Designing a nanobody against a phage head-tail joining protein

Target, a phage head-tail joining protein from Hyphomicrobiales (possibly a single domain of it): MRAGKLRDTVIFRRNTPVPDGRGGAEDKWGDLFETCCELQMSKGRERVAAGTISAPASGVLHVRYCSQAASLSEKDIAVIDSEIYNIRSIIDPDRRKRRLELVVERGVAV

Starting binder, a 114-residue nanobody (VHH): QVQLVESGGGLVQAEGSLRLSCLVSGDLFGQGLLGWYRQAPGKQREFVARILTSGSTRYADSVRGRFTISKDNSKKTLYLQMGSLQPEDTAVYYCRLVVNTPYWGQGTQVTVSS

Modelled complex:
């Protein structure tokens, strides 16, 4: 993570399924919170033009630690610059509650 | 099934105003992250503004202070009020809704003459 420069903004979203009355559930998505971030894709920054979805790519999303970020799970999604990223893992890399590193993938439906 | 239909584009003189509308059919309006994007000829589509389900807004630096995003939940309609228009604002403007995937409208042309 570049020191002192979280230049992107991420919005995290969560599905809170609602029972459908048949033993199943219907999706219900909502915003969790918004925060500054830095996204590092595997081959540098990559942005997909609106309306076009490229092959899946992975990266690391850096955010500051806070109580909302600590509550994230791999079922949540991240939205950056209109692109949707699936969360594959969430780590506090030094266990000091300073930042989180999220392994993310673009272009894959949850 | 969700469909997004933009309207309100057209030809306007510099320093003029337009209001764009995006009608969202279907039940996903209340769950969605709504926004406006634009694409000028020969350029990539770029962010203009977005509004969270909470009502919180964000704008591109190039439009902050001149454009206002808003929504009317009862009409399932997203708006972009554009003021102090300049020729550089000429583009096709797109409505976007994000739930767990993005949905896009067909776009509406805005042309600002000098």
């Amino acid at each position: 993570m570049r020191a002192g420069k979280l230049r992107d903004t991420v919005i995290f979203r969560r599905n809170t399924p609602v029972p459908d009355g048949r033993g199943g559930a219907e999706d219900k998505w909502g915003d969790l919170f918004e925060t500054c971030c830095e996204l590092q894709m595997s081959k540098g920054r990559e942005r997909v033009a609106a309306g076009t979805i490229s092959a899946p790519a992975s990266g690391v999303l850096h955010v500051r630690y806070c109580s909302q970020a600590a509550s994230l799970s791999e079922k949540d999604i991240a939205v950056i610059d209109s692109e949707i990223y699936n969360i594959r893992s969430i780590i506090d890399p030094d266990r000091r509650k300073r930042r989180l590193e999220l392994v993310v993938e673009r272009g894959v439906a949850v | 099934q969700v469909q997004l239909v933009e309207s309100g584009g057209g030809l306007v003189q510099a320093e003029g105003s337009l209001r764009l509308s995006c009608l969202v059919s279907g039940d996903l309006f209340g769950q969605g992250l709504l926004g406006w994007y634009r694409q000028a000829p020969g350029k990539q589509r770029e962010f203009v503004a977005r509004i969270l389900t909470s009502g919180s807004t964000r704008y591109a630096d190039s439009v902050r202070g001149r454009f206002t995003i808003s929504k009317d939940n009862s009409k399932k309609t997203l708006y972009l009020q554009m003021g102090s228009l300049q020729p550089e604002d000429t583009a096709v403007y797109y409505c976007r809704l994000v739930v767990n995937t993005p949905y896009w409208g067909q776009g509406t042309q805005v042309t600002v003459s000098s």

The site lay mostly on target strands, which supplied Thr9, Ile11, Arg13, Trp29, Gly30, Asp31, Glu34, Ile77, Val79 and Ile84, while loops added Lys28, Asp81, Ser82 and Ala109. Residues are numbered sequentially along each chain, without an antibody numbering scheme. None of these binders was made or tested, so all structures and binding effects are predictions.

At the start, the binder's CDR1 lay against target Ile11, Arg13, Lys28, Trp29 and Val79. CDR2 met target Ile11, Asp31 and Glu34, and CDR3 met target Arg13, Trp29, Ser82 and Ile84. Changes always refer to the binder, and each variant was compared with the parent sequence, meaning the best design up to that point.

Variant 1. R50S/T101D on the binder: predicted binding was far below that of the parent sequence. In CDR2, Arg50 had packed against target Ile11 and formed a salt bridge with Glu34, whereas Thr101 in CDR3 had only grazed target Ile84. The variant could not be docked reliably. Serine has neither arginine's reach nor its charge, a plausible cause, although Asp101 may have contributed.

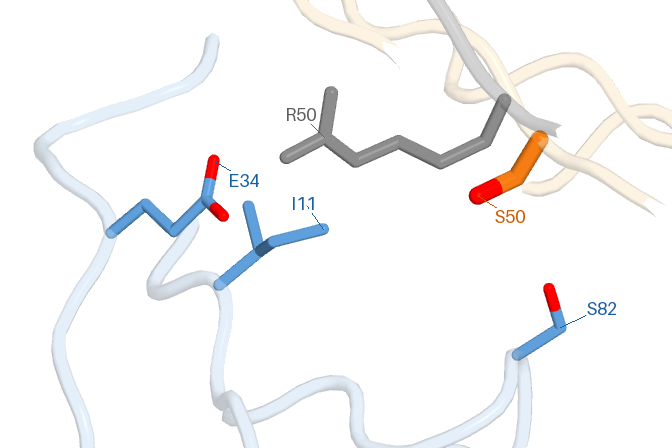
Close-up of R50S with target Ile11, Glu34 and Ser82, showing the old side chain in gray, the new one in orange and target residues in blue. Throughout, dashed lines are the polar contacts of just the one model drawn; the description keeps to bonds found in a majority of the models.

Variant 2. For L33W/N100W, the predicted consequence was much worse binding. Leu33 in CDR1 had rested on target Ile11 and Val79, and Asn100 in CDR3 on target Trp29. No dependable complex emerged. Either new indole ring may have been too bulky for its place.

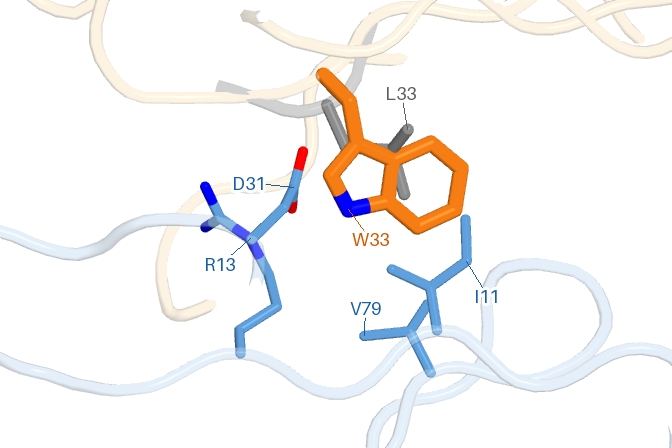
Close-up of L33W with target Ile11, Arg13, Asp31 and Val79.

Variant 3. With Q31H/L52Y, the binder was predicted to grip the target far less well. Gln31 in CDR1 had lain against target Lys28 and Trp29, hydrogen bonding to the Trp29 backbone and, through its own backbone, to Arg13. Leu52 in CDR2 had covered target Ile11. Rigid rings might have disturbed either arrangement, but the variant's placement was too uncertain to tell.

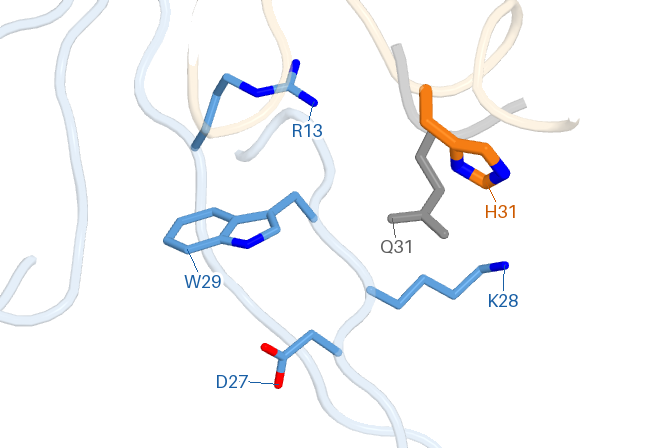
Close-up of Q31H with target Arg13, Asp27, Lys28 and Trp29.

Variant 4. With V98P in place, computed binding fell sharply. Val98 in CDR3 had packed against target Ile84, and the variant found no convincing orientation. Proline restricts the backbone and lacks an amide hydrogen, so it probably distorted the loop next to binder Val99, whose backbone bonded to target Arg13.

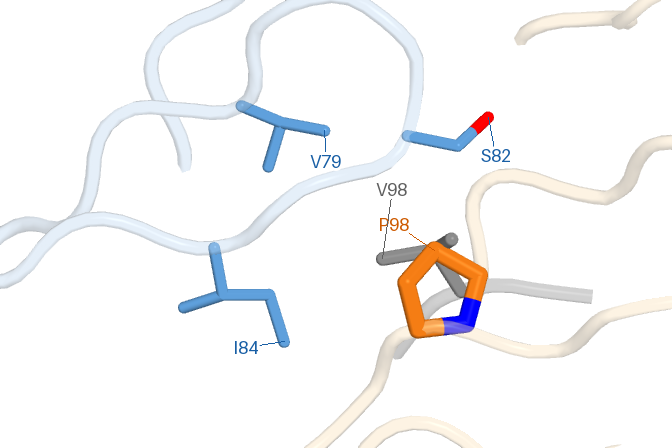
Close-up of V98P with target Val79, Ser82 and Ile84.

Variant 5. L33F on the binder: predicted binding went down. Leucine's fit against target Ile11 and Val79 gave way to an unreliable model of the complex. Phenylalanine is also hydrophobic, so this lone change suggested a limit on size or shape at position 33.

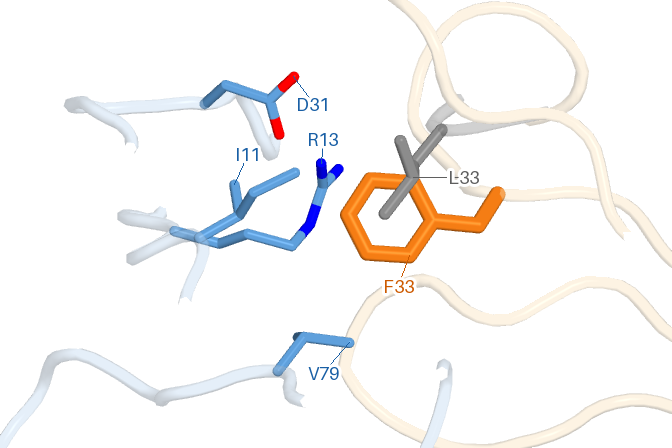
Close-up of L33F with target Ile11, Arg13, Asp31 and Val79.

Variant 6. The change L33I left modelled binding about where it was. Isoleucine kept the contact with target Ile11, gave up Val79 and touched Arg13 and Asp31 instead. A side chain of leucine's volume apparently could exchange neighbors at little cost. The parent sequence was retained.

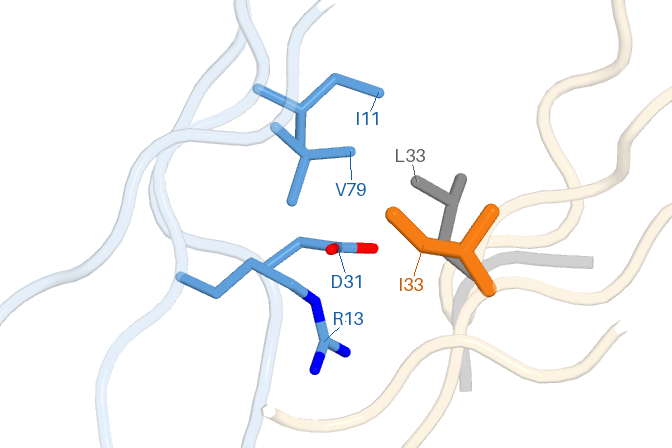
Close-up of L33I with target Ile11, Arg13, Asp31 and Val79.

Variant 7. With L52F, the binder's predicted grip was about the same. The ring extended the packing from target Ile11 to Asp31 and Glu34. Elsewhere, binder Arg58 reached target Glu34, binder Arg96 bonded to the target Asp81 backbone, and binder Pro102 replaced Val98 against target Ile84. This rearrangement brought no evident net benefit and was not kept.

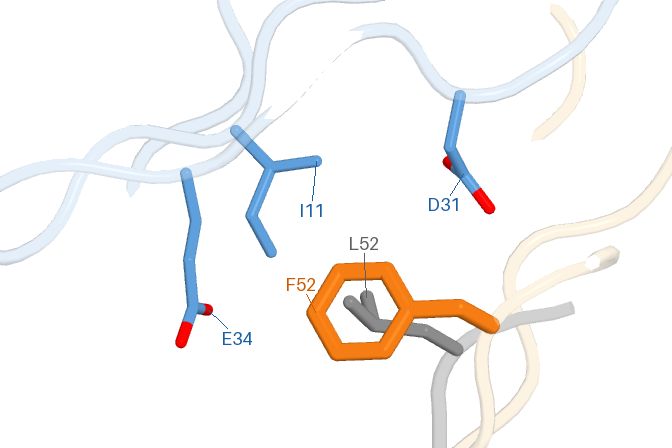
Close-up of L52F with target Ile11, Asp31 and Glu34.

Variant 8. With T53Q in place, predicted binding rose, and this variant became the parent sequence. Thr53 in CDR2 had packed against target Asp31 and hydrogen bonded to it. Glutamine preserved the packing and the bond from its own backbone, while reaching target Gly30 and bonding to the Asp31 backbone. The longer amide seemed better suited to this stretch of strand. Binder Gln31 and framework Tyr37 also gained bonds to the backbones of target Asp27 and Asp81, respectively, and binder Pro102 met target Ile84.

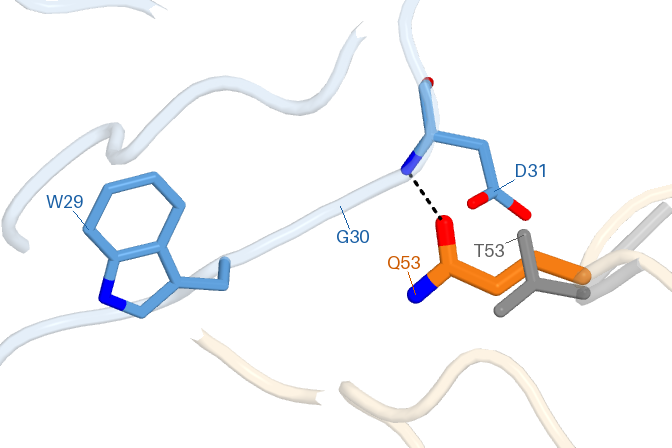
Close-up of T53Q with target Trp29, Gly30 and Asp31.

Variant 9. V99D/T101F on the binder: computed binding was far down. Like valine, Asp99 packed against target Trp29 and bonded to Arg13 through its backbone, while position 101 still only skimmed target Ile84 and Ala109. The recently gained bonds to target Asp27 and Asp81 disappeared. The local contacts explained little, though pressing a carboxylate against tryptophan may have carried a desolvation cost.

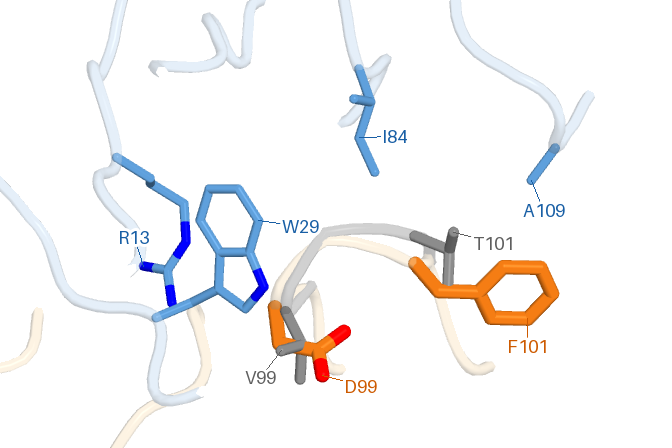
Close-up of V99D/T101F with target Arg13, Trp29, Ile84 and Ala109.

Variant 10. For L33T/R58E, the prediction was a large loss of binding. In the parent sequence, Leu33 covered target Ile11 and Val79, and Arg58 in CDR2 formed a salt bridge with target Glu34. No trustworthy complex was obtained. Threonine offered less hydrophobic surface and glutamate could have repelled Glu34, so either change might have been responsible.

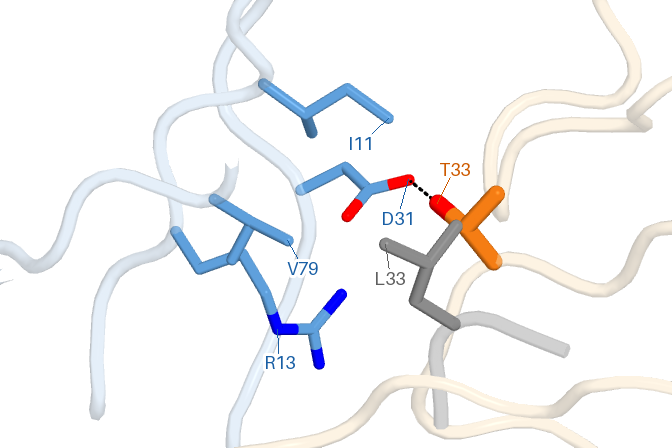
Close-up of L33T with target Ile11, Arg13, Asp31 and Val79.

Variant 11. With V98I/V99I, the binder was expected to grip better, and both changes were carried forward. Where Val98 had touched only target Ile84, Ile98 also reached Val79 and Ser82. Ile99 kept valine's contacts with target Arg13 and Trp29. Binder Tyr37 and Arg96 gained hydrogen bonds to target Ser82, while binder Gln31 lost its bond to target Asp27. Fuller packing at position 98 was a likely reason, but neither change was tried alone.

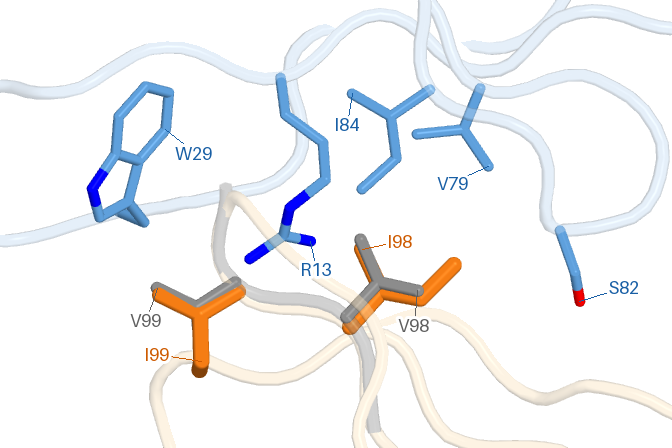
Close-up of V98I/V99I with target Arg13, Trp29, Val79, Ser82 and Ile84.

Variant 12. With L52W in place, modelled binding fell steeply. Leu52 by then sat against target Ile11 and Asp31, and the tryptophan variant could not be positioned with confidence. Since phenylalanine had been tolerated in an earlier parent sequence, the larger indole may have exceeded the available room.

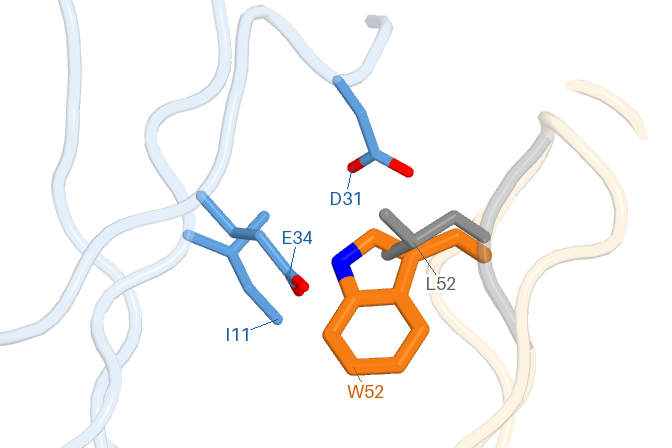
Close-up of L52W with target Ile11, Asp31 and Glu34.

Variant 13. L33V on the binder: predicted binding was lower. Leucine had been touching target Ile11, Arg13 and Val79, and valine kept Ile11 and Arg13 but lost Val79. Isoleucine had earlier lost Val79 without penalty, so that contact alone was an incomplete explanation. Valine's smaller volume probably left the space underfilled.

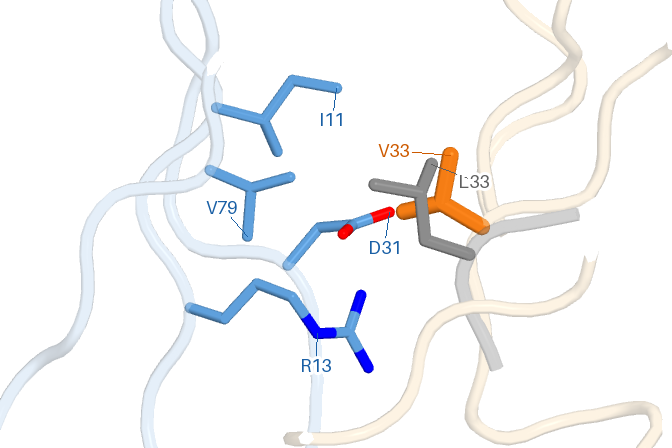
Close-up of L33V with target Ile11, Arg13, Asp31 and Val79.

Variant 14. The pair Q31D/T101R improved computed binding and gave the next parent sequence. The binder's new Asp31 kept the backbone bond to target Arg13 and the packing against Lys28, and traded the bond to the Trp29 backbone for a salt bridge with Lys28. Arg101 only brushed target Ile84 and Ala109. Charge pairing was the more visible explanation, although a contribution from Arg101 could not be excluded.

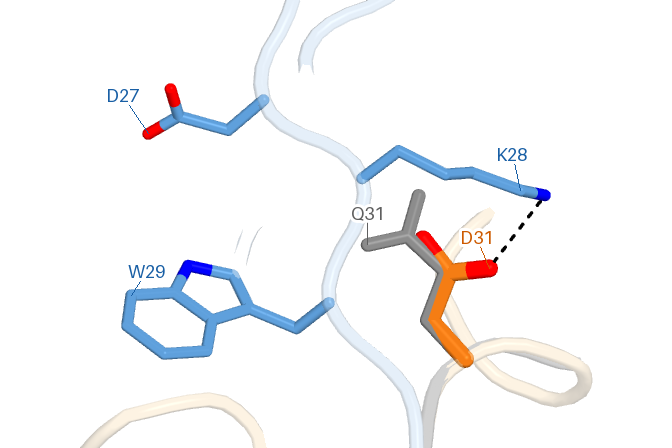
Close-up of Q31D with target Asp27, Lys28 and Trp29.

Variant 15. With L52F/R101P, the binder's predicted grip was much weaker. Leu52 had packed against target Ile11 and Asp31, and Arg101 had lain at the fringe near target Ile84 and Ala109. The variant had no reliable binding geometry. L52F alone had been neutral, which cast suspicion on proline in CDR3, but the parent sequence had changed since then.

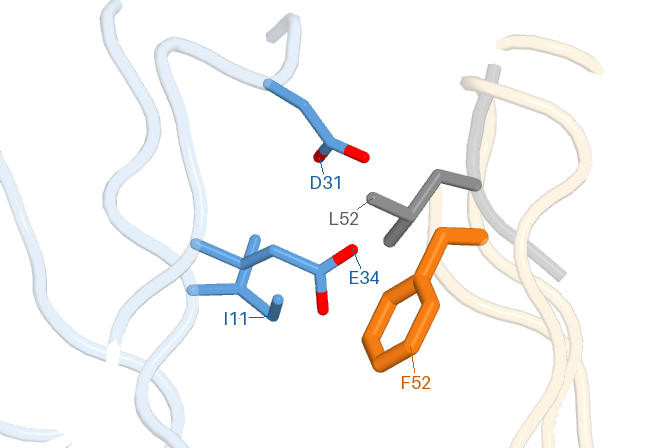
Close-up of L52F with target Ile11, Asp31 and Glu34.

Variant 16. With D31E/G32L in place in CDR1, expected binding dropped a long way. Glu31 retained the contacts with target Arg13 and Lys28 and bonded to the Trp29 backbone, but lost the salt bridge. Leu32, like glycine, scarcely met target Arg13, and binder Arg96 gained packing against target Ser82. The longer acid may have misplaced its charge, or the loop may have needed glycine's flexibility.

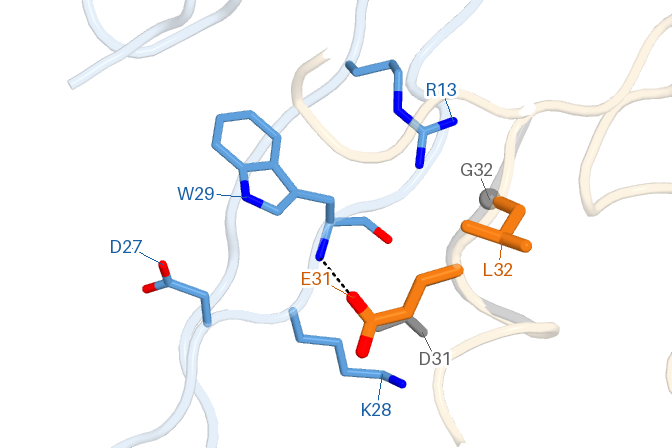
Close-up of D31E/G32L with target Arg13, Asp27, Lys28 and Trp29.

Variant 17. L52V/I98F on the binder: predicted binding was greatly reduced. Val52 hardly reached target Ile11 and Asp31, which leucine had covered. Phe98 kept target Val79 and Ile84 but exchanged Ser82 for Arg13, and binder framework Trp104 also lost target Ser82. A gap at position 52, a ring disrupting the Ser82 contacts, or both could have accounted for the loss.

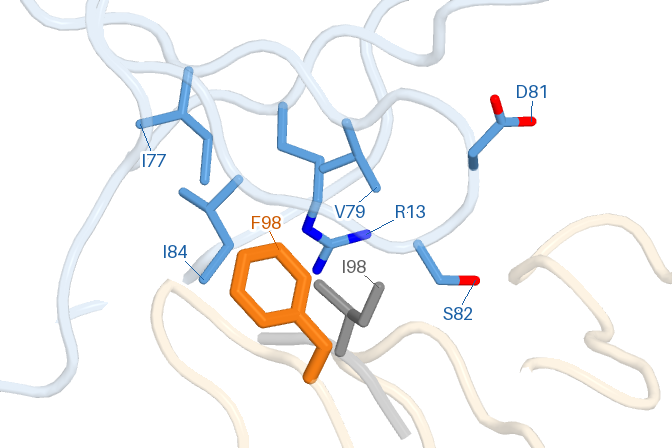
Close-up of I98F with target Arg13, Ile77, Val79, Asp81, Ser82 and Ile84.

Variant 18. For R50W/R58T, modelled binding worsened considerably. Trp50 still packed against target Ile11 and added Thr9 and Asp81, but arginine's salt bridge with Glu34 was gone. Thr58 hydrogen bonded to target Glu34, which Arg58 had only grazed in this parent sequence. Binder Tyr37 gained packing against target Ser82, and binder Asp31 lost its packing against target Lys28. Extra neutral contacts apparently did not make up for removing positive charge near Glu34.

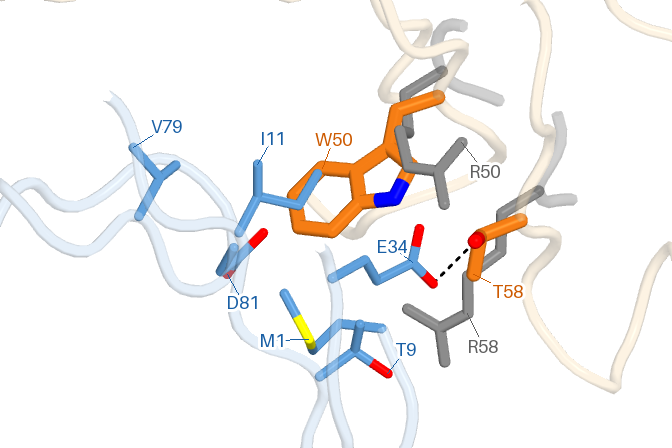
Close-up of R50W/R58T with target Thr9, Ile11, Glu34, Val79 and Asp81.

The best design overall was variant 14, which carried Q31D/T53Q/V98I/V99I/T101R. Its interface was modelled with confidence, and it was predicted to bind far better than the starting nanobody.

Final sequence: QVQLVESGGGLVQAEGSLRLSCLVSGDLFGDGLLGWYRQAPGKQREFVARILQSGSTRYADSVRGRFTISKDNSKKTLYLQMGSLQPEDTAVYYCRLIINRPYWGQGTQVTVSS

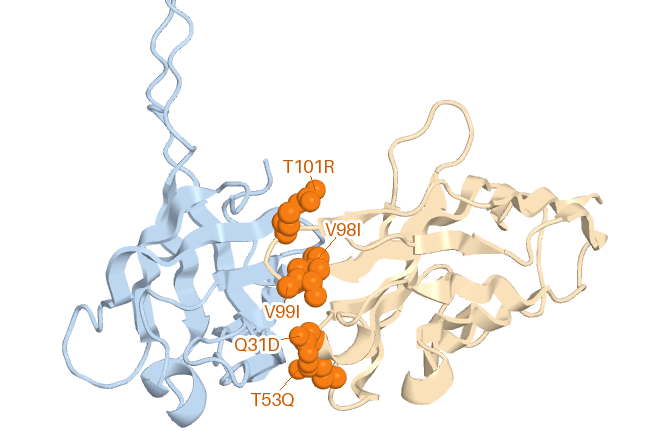
The whole final complex, with the target in pale blue, the binder in pale orange and side chains that differ from the start as orange spheres.

Against this target, the predictions favored medium-sized aliphatic side chains over the hydrophobic patch of Ile11, Val79 and Ile84: leucine or isoleucine at binder position 33, leucine at 52 and isoleucine at 98. Isoleucine at 99 lay beside Asn100 against target Trp29, with its backbone bonded to Arg13. Around this core, the favored binder residues were Asp31 for target Lys28, Arg50 for target Glu34, and Gln53 for target Gly30 and Asp31. Binder Tyr37, Arg96 and Trp104 held the target loop at Asp81 and Ser82. The support for Gln53 came from a single change, whereas that for the binder's Asp31, Ile98, Ile99 and peripheral Arg101 came from pairs.

The clearest things to avoid, by prediction, were phenylalanine or valine at binder position 33, tryptophan at 52 and proline at 98. Paired changes also cautioned against losing Arg50, placing an acid at 58 or 99, shrinking Leu52, adding a ring at 98, putting proline at 101 or enlarging the binder's Asp31 and Gly32.